Designing an antibody Fv against Pelosinus YlbF/YmcA

The target is the Pelosinus control of competence regulator ComK, YlbF/YmcA, possibly a single domain of it: MRFLHKYIEDPFVSNLVNELDGFIDDRRNRAFRQYHKTEEYQKMAAEIEKLREQLSSLDEKLLEQYETVVFQEQNYTSTHEYLQGVLDGIVLRNVFYSLHLNEPAK

The starting Fv, with heavy (HC) and light (LC) chains each numbered sequentially: VH: QVQLVQSGAEVKKPGASVKVSCRASGYTSAPYNVSWVRQAPGQGLEWMGWINTYFRETDYSQKLQGRVTMTTDTSTNTVYMELRTLQSDDTAVYYCARGFPAYYGYDNGPDLRVWGQGTTVTVSS VL: DVVMTQSPLSLPVTLGQPASISCRSSQSLVNKVGLNYLNWFQQGPGQSPRRLIYKGDNRASGVPDRFSGSGSGTDFTLKISRVEAEDVGVYYCMQTLHSPPTFGGGTKVEIK

Backbone model:
Amino acid sequence: MRFLHKYIEDPFVSNLVNELDGFIDDRRNRAFRQYHKTEEYQKMAAEIEKLREQLSSLDEKLLEQYETVVFQEQNYTSTHEYLQGVLDGIVLRNVFYSLHLNEPAK
Amino acid sequence: QVQLVQSGAEVKKPGASVKVSCRASGYTSAPYNVSWVRQAPGQGLEWMGWINTYFRETDYSQKLQGRVTMTTDTSTNTVYMELRTLQSDDTAVYYCARGFPAYYGYDNGPDLRVWGQGTTVTVSS
Amino acid sequence: DVVMTQSPLSLPVTLGQPASISCRSSQSLVNKVGLNYLNWFQQGPGQSPRRLIYKGDNRASGVPDRFSGSGSGTDFTLKISRVEAEDVGVYYCMQTLHSPPTFGGGTKVEIK
């Protein structure tokens, strides 16, 4: 993950980064499984399946290579968006807490 | 063309374990769901479970839960199925099968588009 | 488990003539958006199964157009418009909507 790559050179930090990468992959996969149950996604998925079947008849090996790179790009993008969401959530909570913990009398 | 190549036939005694391999031609890090299906002599097909090759998540049929373990080695594009505590009624041809990458989400169940050649496992006393 | 019932169990056919295989499910195989989770496979003598039809009526890549699937809900049919010698073998339906996925008992097609 890009956010954590800066610390890879330290062996102790590298081990921690690997554990966090695994945890984040699991959380993203859980979210993935939930939205794939939606009616809207199921309709899109059915269309993808039909087009994929047609493309596979032309050159399945090239299609799988293309899909592998696309998956890597999508994984990179979704991981960074998830991490940004986590960071934004932490910042917003801390701002909210600062405003409410020391709320002045009227 | 994608091919699934399985390990060779095995003869086992009751109580032993068997580990069958299934290797895909080509290189991929995509999250395929690879199913295992078995066929006893003269019988129909029975779905055993599946493993996702990227996330390593598994789903086993309830009747085999506790006896089956599926694993993956992404560096060799190989999936393994281990069946423990073998009995004579586990004698069957074991197939691996997979479809398109699971990240599309269009496959809420197994997509058995590509099949391995099968591995005969014989359990005899 | 969802029970898949095929008929007939054995189907002797004449070359060039049509053949029809029925598959009935103990539960509906239609999902909330109208897709039928029913597949058809053919297993030739001594061979691995191969997929013929997916999602009820879609012909898989490389499958000849003499094969067609039809039906919805609980009742499905595989048709071969003109049987050829390579069509011999056992045909299976399979449902994938309900866990665990289950297969029909098979229909043996042979040339008489």

Every structure and effect on binding here is a computational prediction rather than a measurement.

Design 1. In the HC R113D variant, the predicted interaction with the target is weakened. This CDR-H3 arginine forms salt bridges with target E53 and E60 and a hydrogen bond with target S56, although it also lies near the like charge of target R52. With aspartate, no reliable pose emerges, so there are no new contacts to compare. The likely problem is a negative charge facing an acidic patch. The starting design remains the template.

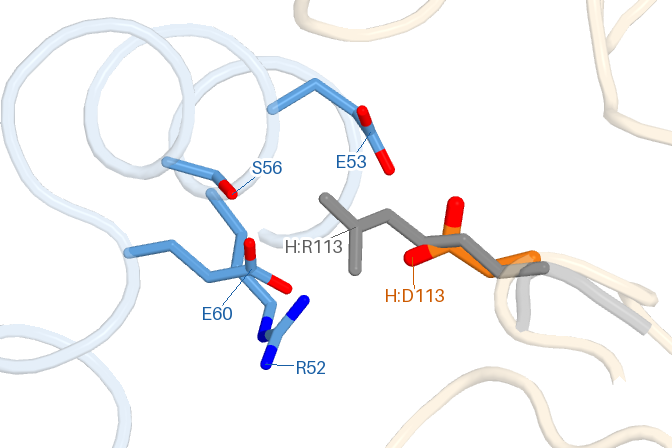
HC R113D with target R52, E53, S56 and E60; in close-ups the old side chain is gray, the new one orange and target residues blue. In every panel, a dashed line is a polar contact in that particular model; the discussion ignores those that don't recur across predictions.

Design 2. For HC N108D, the computed verdict is neutral for binding. Asparagine and aspartate both only graze target Q42 from CDR-H3, so the added charge probably has little to act on. Nearby, HC Y104 trades packing on target I48 for target F32. The template is unchanged.

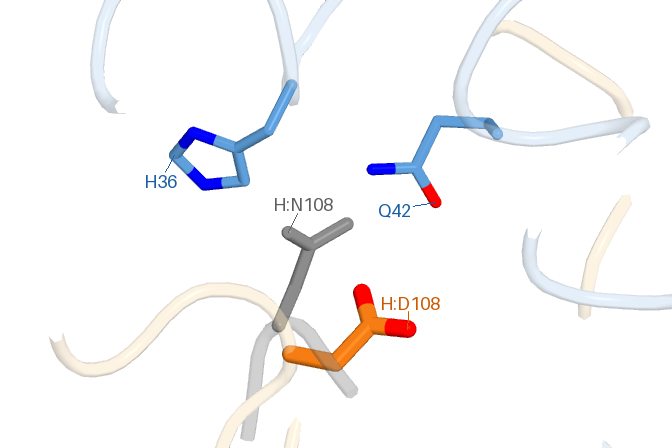
HC N108D with target H36 and Q42.

Design 3. Incorporating HC N108T is expected to leave affinity about the same. The branched threonine, like the asparagine, only brushes target Q42. Taken with design 2, this suggests a peripheral position that tolerates small polar side chains. We keep asparagine.

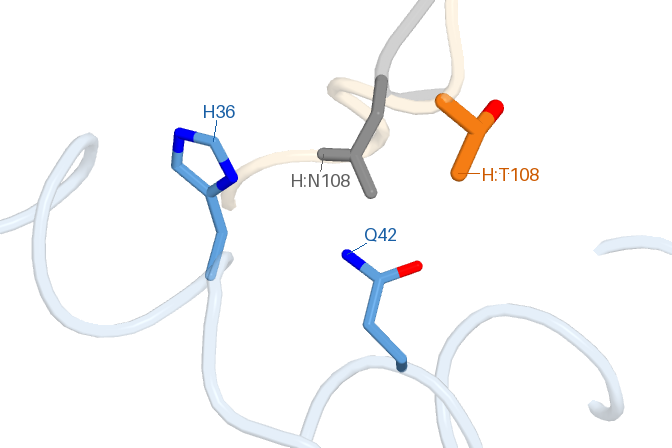
HC N108T with target H36 and Q42.

Design 4. With HC P31V/F55Q/E57Q and LC K32D together, predicted binding holds steady. In CDR-H1, HC V31 keeps the proline's contact with target F71 and adds target T68. In CDR-H2, HC Q55 extends the packing from target N29 to F32 and R33, and its backbone hydrogen bonds to N29. However, HC Q57 gives up the glutamate's salt bridge with target R33 and hydrogen bond with N29. LC D32, in CDR-L1, loses the lysine's hydrogen bond to the target K37 backbone and most of its contact with target E39. Gains and losses may cancel, and none of these mutations is kept.

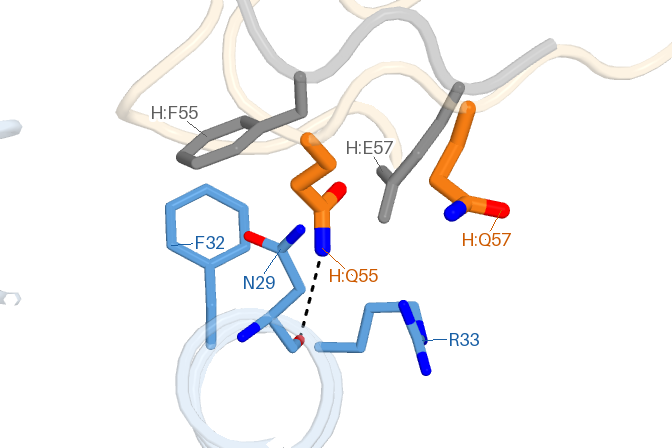
HC F55Q/E57Q with target N29, F32 and R33, the old binder laid onto the new pose.

Design 5. The combination of HC A30L/F55Y/Y106W and LC A60S boosts predicted affinity. HC A30 in CDR-H1 scarcely reaches target T68 and F71, whereas leucine packs against both and against target E67. HC Y55 rests on target N29 as phenylalanine does. In CDR-H3, HC Y106 skims target H36, and tryptophan finds no consistent contact in this model. LC position 60, in CDR-L2, stays at the fringe of target E53. The leucine makes the most visible difference, but we cannot assign credit among simultaneous mutations. All four enter the new template.

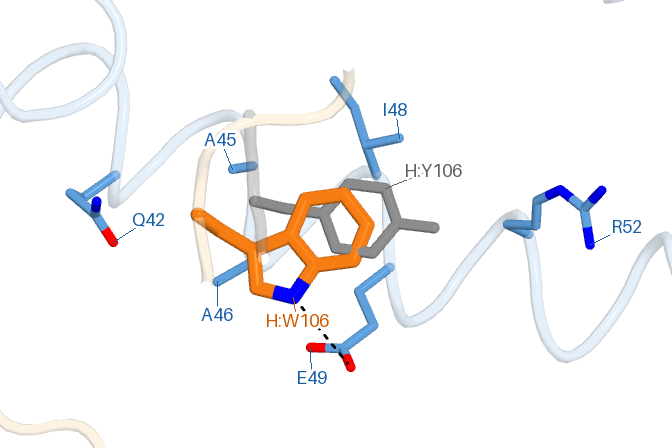
HC Y106W with target Q42, A45, A46, I48, E49 and R52.

Design 6. In the HC T28N/S29V/L30S/Y32L variant, the modelled interaction is preserved. Within CDR-H1, HC S30 loses the leucine's packing on target E67, T68 and F71, and HC L32 loses the tyrosine's hydrogen bond to target E64. HC positions 28 and 29 make only glancing contacts before and after. Elsewhere, HC Y27, Y55 and P101 pick up target K61, H36 and R52, respectively, while HC P31 and Y103 lose contacts. This redistribution may compensate, and it cautions against treating HC L30 as essential. The template stays.

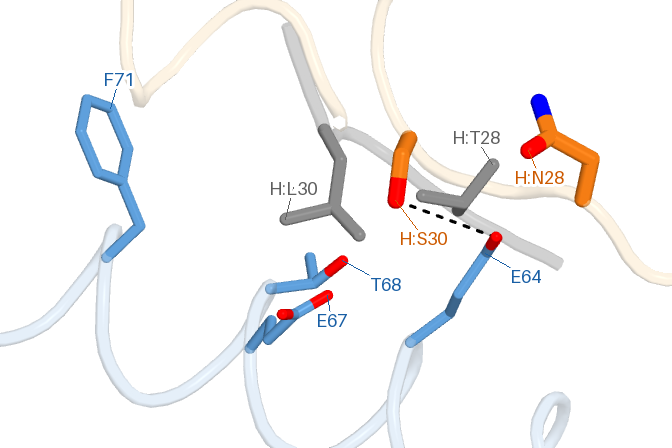
HC T28N/L30S with target E64, E67, T68 and F71.

Design 7. HC F100Y is computed to be neutral for binding. The CDR-H3 phenylalanine packs on target R52 and E53. Tyrosine keeps this packing, adds target E49, and hydrogen bonds to the side chain and backbone of E53, while HC Y55 loses target N29. New hydrogen bonds need not bring a net gain, perhaps because the partners must first give up water. Tyrosine is not adopted.

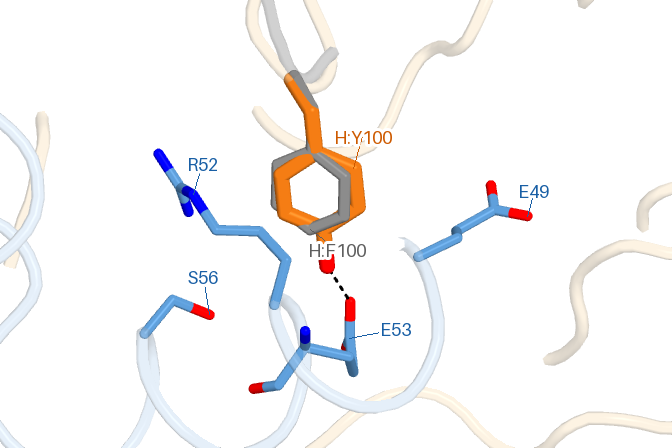
HC F100Y with target E49, R52, E53 and S56.

Design 8. Introducing HC Y104F should leave affinity much as it is, according to the prediction. The CDR-H3 tyrosine packs on target I48, with a backbone hydrogen bond to target Y41. Phenylalanine instead packs on target F32 and H36, with a backbone hydrogen bond to H36. Its neighbor HC Y103 leaves target F32 and Y41 for E67. The loop seems able to seat its aromatic rings in more than one way, so the hydroxyl appears dispensable in this template. We retain tyrosine.

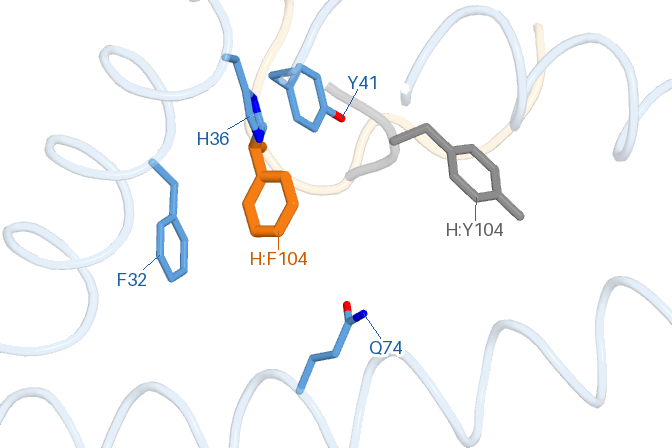
HC Y104F with target F32, H36, Y41 and Q74, the old binder laid onto the new pose.

Design 9. The takeaway for HC Y54S/Y55F/Y103W/R113L is that predicted binding deteriorates. In CDR-H2, HC S54 loses the tyrosine's packing on target F71 and hydrogen bond to target N75, while HC F55 stays on target N29. HC W103 leaves target F32 and Y41 and lies across target E67, V70, F71 and Q74. HC L113 cannot replace the arginine's salt bridge with target E60, and the bridge from HC R98 to target E64 also disappears. Lost charge pairing would agree with design 1, although no single mutation can be blamed. The template is unchanged.

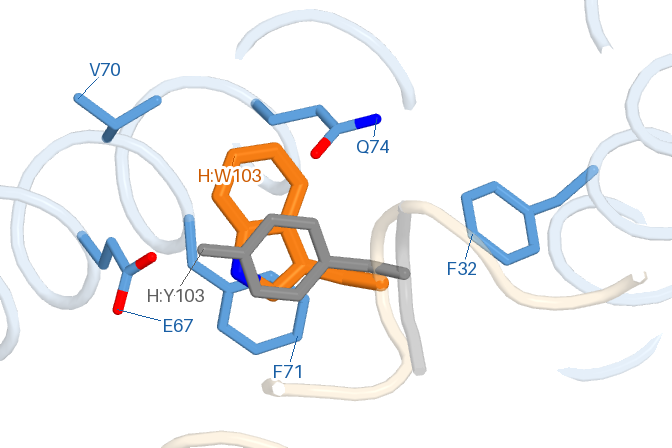
HC Y103W with target F32, E67, V70, F71 and Q74.

Design 10. The LC S60N mutation spares predicted affinity. Asparagine, like serine, only just reaches target E53, which may be why the swap matters so little. HC Y103 and Y104 rearrange some contacts, again suggesting a mobile CDR-H3. Serine stays.

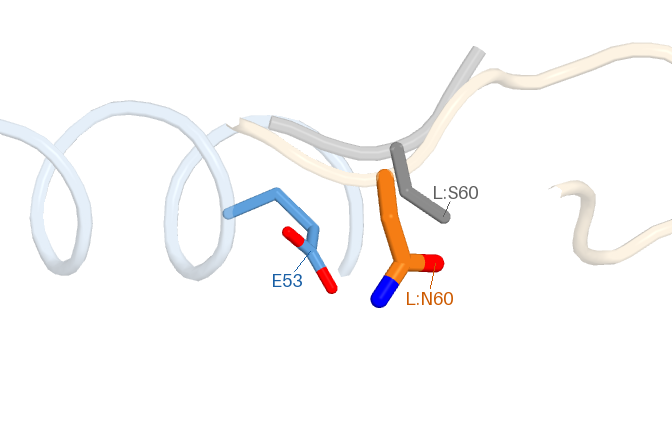
LC S60N with target E53.

Design 11. In the HC F100M variant, the predicted interaction is strengthened. Methionine packs on target E49 and R52, where phenylalanine covers R52 and E53. HC P101 gains target R52 and HC Y104 gains target E67 and F71, although HC P31 and Y54 lose F71 and Y54 also loses target N75. Tyrosine reaches E49 in design 7 without benefit, so that contact alone is an unlikely explanation. A flexible, unbranched side chain may fit along these long charged residues better than either ring, letting the loop settle. This becomes the template.

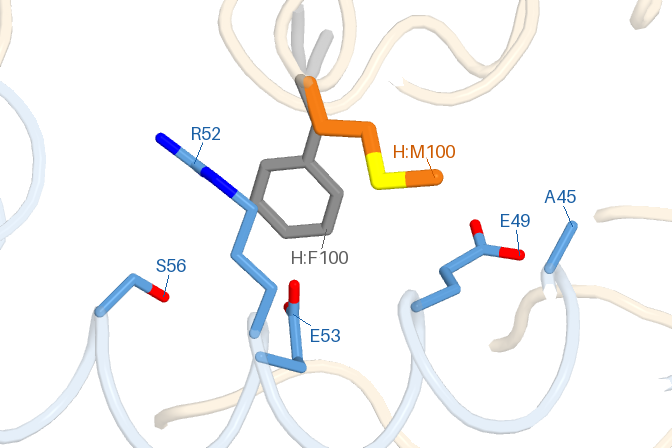
HC F100M with target A45, E49, R52, E53 and S56.

Design 12. For HC L30N, the predicted effect on binding is neutral. Leucine packs on target E64, E67, T68 and F71. Asparagine keeps only the T68 packing, but hydrogen bonds to T68 and to the side chain and backbone of E64. HC Y27 also gains target E60 and K61. Polar contacts can apparently stand in for hydrophobic ones on this mixed surface. Leucine is retained.

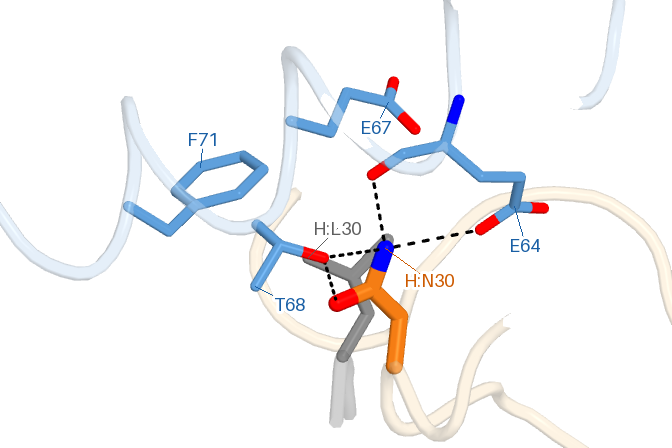
HC L30N with target E64, E67, T68 and F71.

Design 13. Incorporating HC G105D is expected to boost affinity. The CDR-H3 glycine has only faint contact with target H36 and Y41, whereas aspartate hydrogen bonds to target Q42 and packs on target A45. HC W106 gains a backbone hydrogen bond to target H36, and HC P31 and Y54 recover target F71 as HC Y104 releases it. Aspartate probably supplies a polar anchor, and replacing glycine may also restrain the loop. The mutation joins the template.

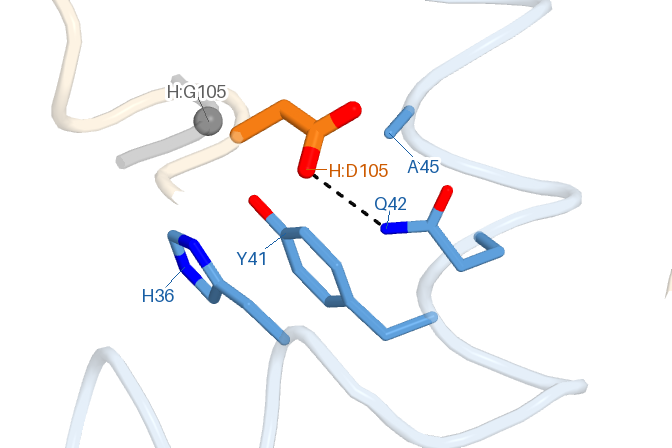
HC G105D with target H36, Y41, Q42 and A45.

Design 14. With LC S60T, computed binding holds steady. Threonine remains at the edge of target E53, as serine does. HC R113 gains a salt bridge with target E53 and a hydrogen bond with target S56, but these bring no clear benefit. As in design 10, the position seems tolerant, and we keep serine.

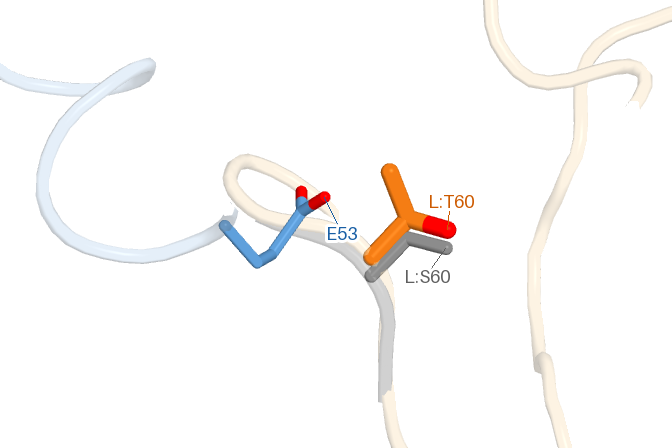
LC S60T with target E53.

The best design overall is design 13, which carries HC A30L/F55Y/F100M/G105D/Y106W and LC A60S. Its predicted binding is far better than that of the starting Fv, and its modelled interface is moderately confident.

Its sequence is: VH: QVQLVQSGAEVKKPGASVKVSCRASGYTSLPYNVSWVRQAPGQGLEWMGWINTYYRETDYSQKLQGRVTMTTDTSTNTVYMELRTLQSDDTAVYYCARGMPAYYDWDNGPDLRVWGQGTTVTVSS VL: DVVMTQSPLSLPVTLGQPASISCRSSQSLVNKVGLNYLNWFQQGPGQSPRRLIYKGDNRSSGVPDRFSGSGSGTDFTLKISRVEAEDVGVYYCMQTLHSPPTFGGGTKVEIK

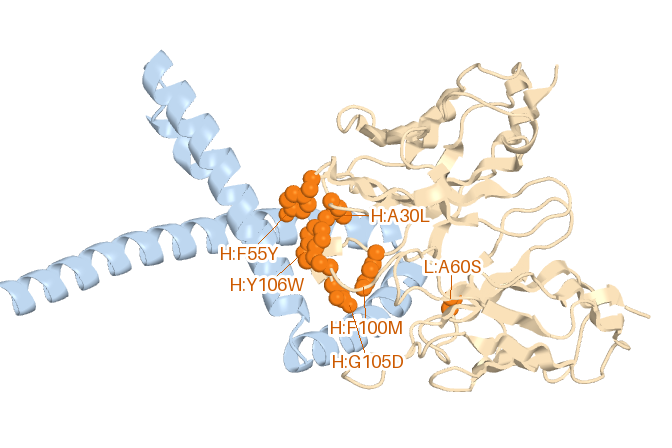
The whole final complex, with the target pale blue, the binder pale orange and side chains that differ from the start as orange spheres.

The predictions favor a binder that matches the charges on this helical surface and packs between them. Positive side chains face the acidic residues: HC R113 pairs with target E60, HC R98 with E64, LC R51 with E53 and LC K55 with E49. In return, HC E57 and D107 meet target R33 and K37. Of these pairings, only the one at HC 113 is probed alone.

The clearest preferences lie in CDR-H3: flexible methionine at HC 100 against target E49 and R52, and aspartate at HC 105 beside target Q42 and A45. In the final model, HC P31, Y54 and Y103 gather around target F71, the ring at HC 104 lies on target I48, R52 and E67, and HC W106 covers target F32, R33 and H36. HC 30 accepts leucine or asparagine, while small polar swaps at HC 108 and LC 60 change little. The predictions argue against a negative charge at HC 113 and, less directly, against removing its arginine together with the HC Y54 ring. They also warn against assuming that more hydrogen bonds make a better design.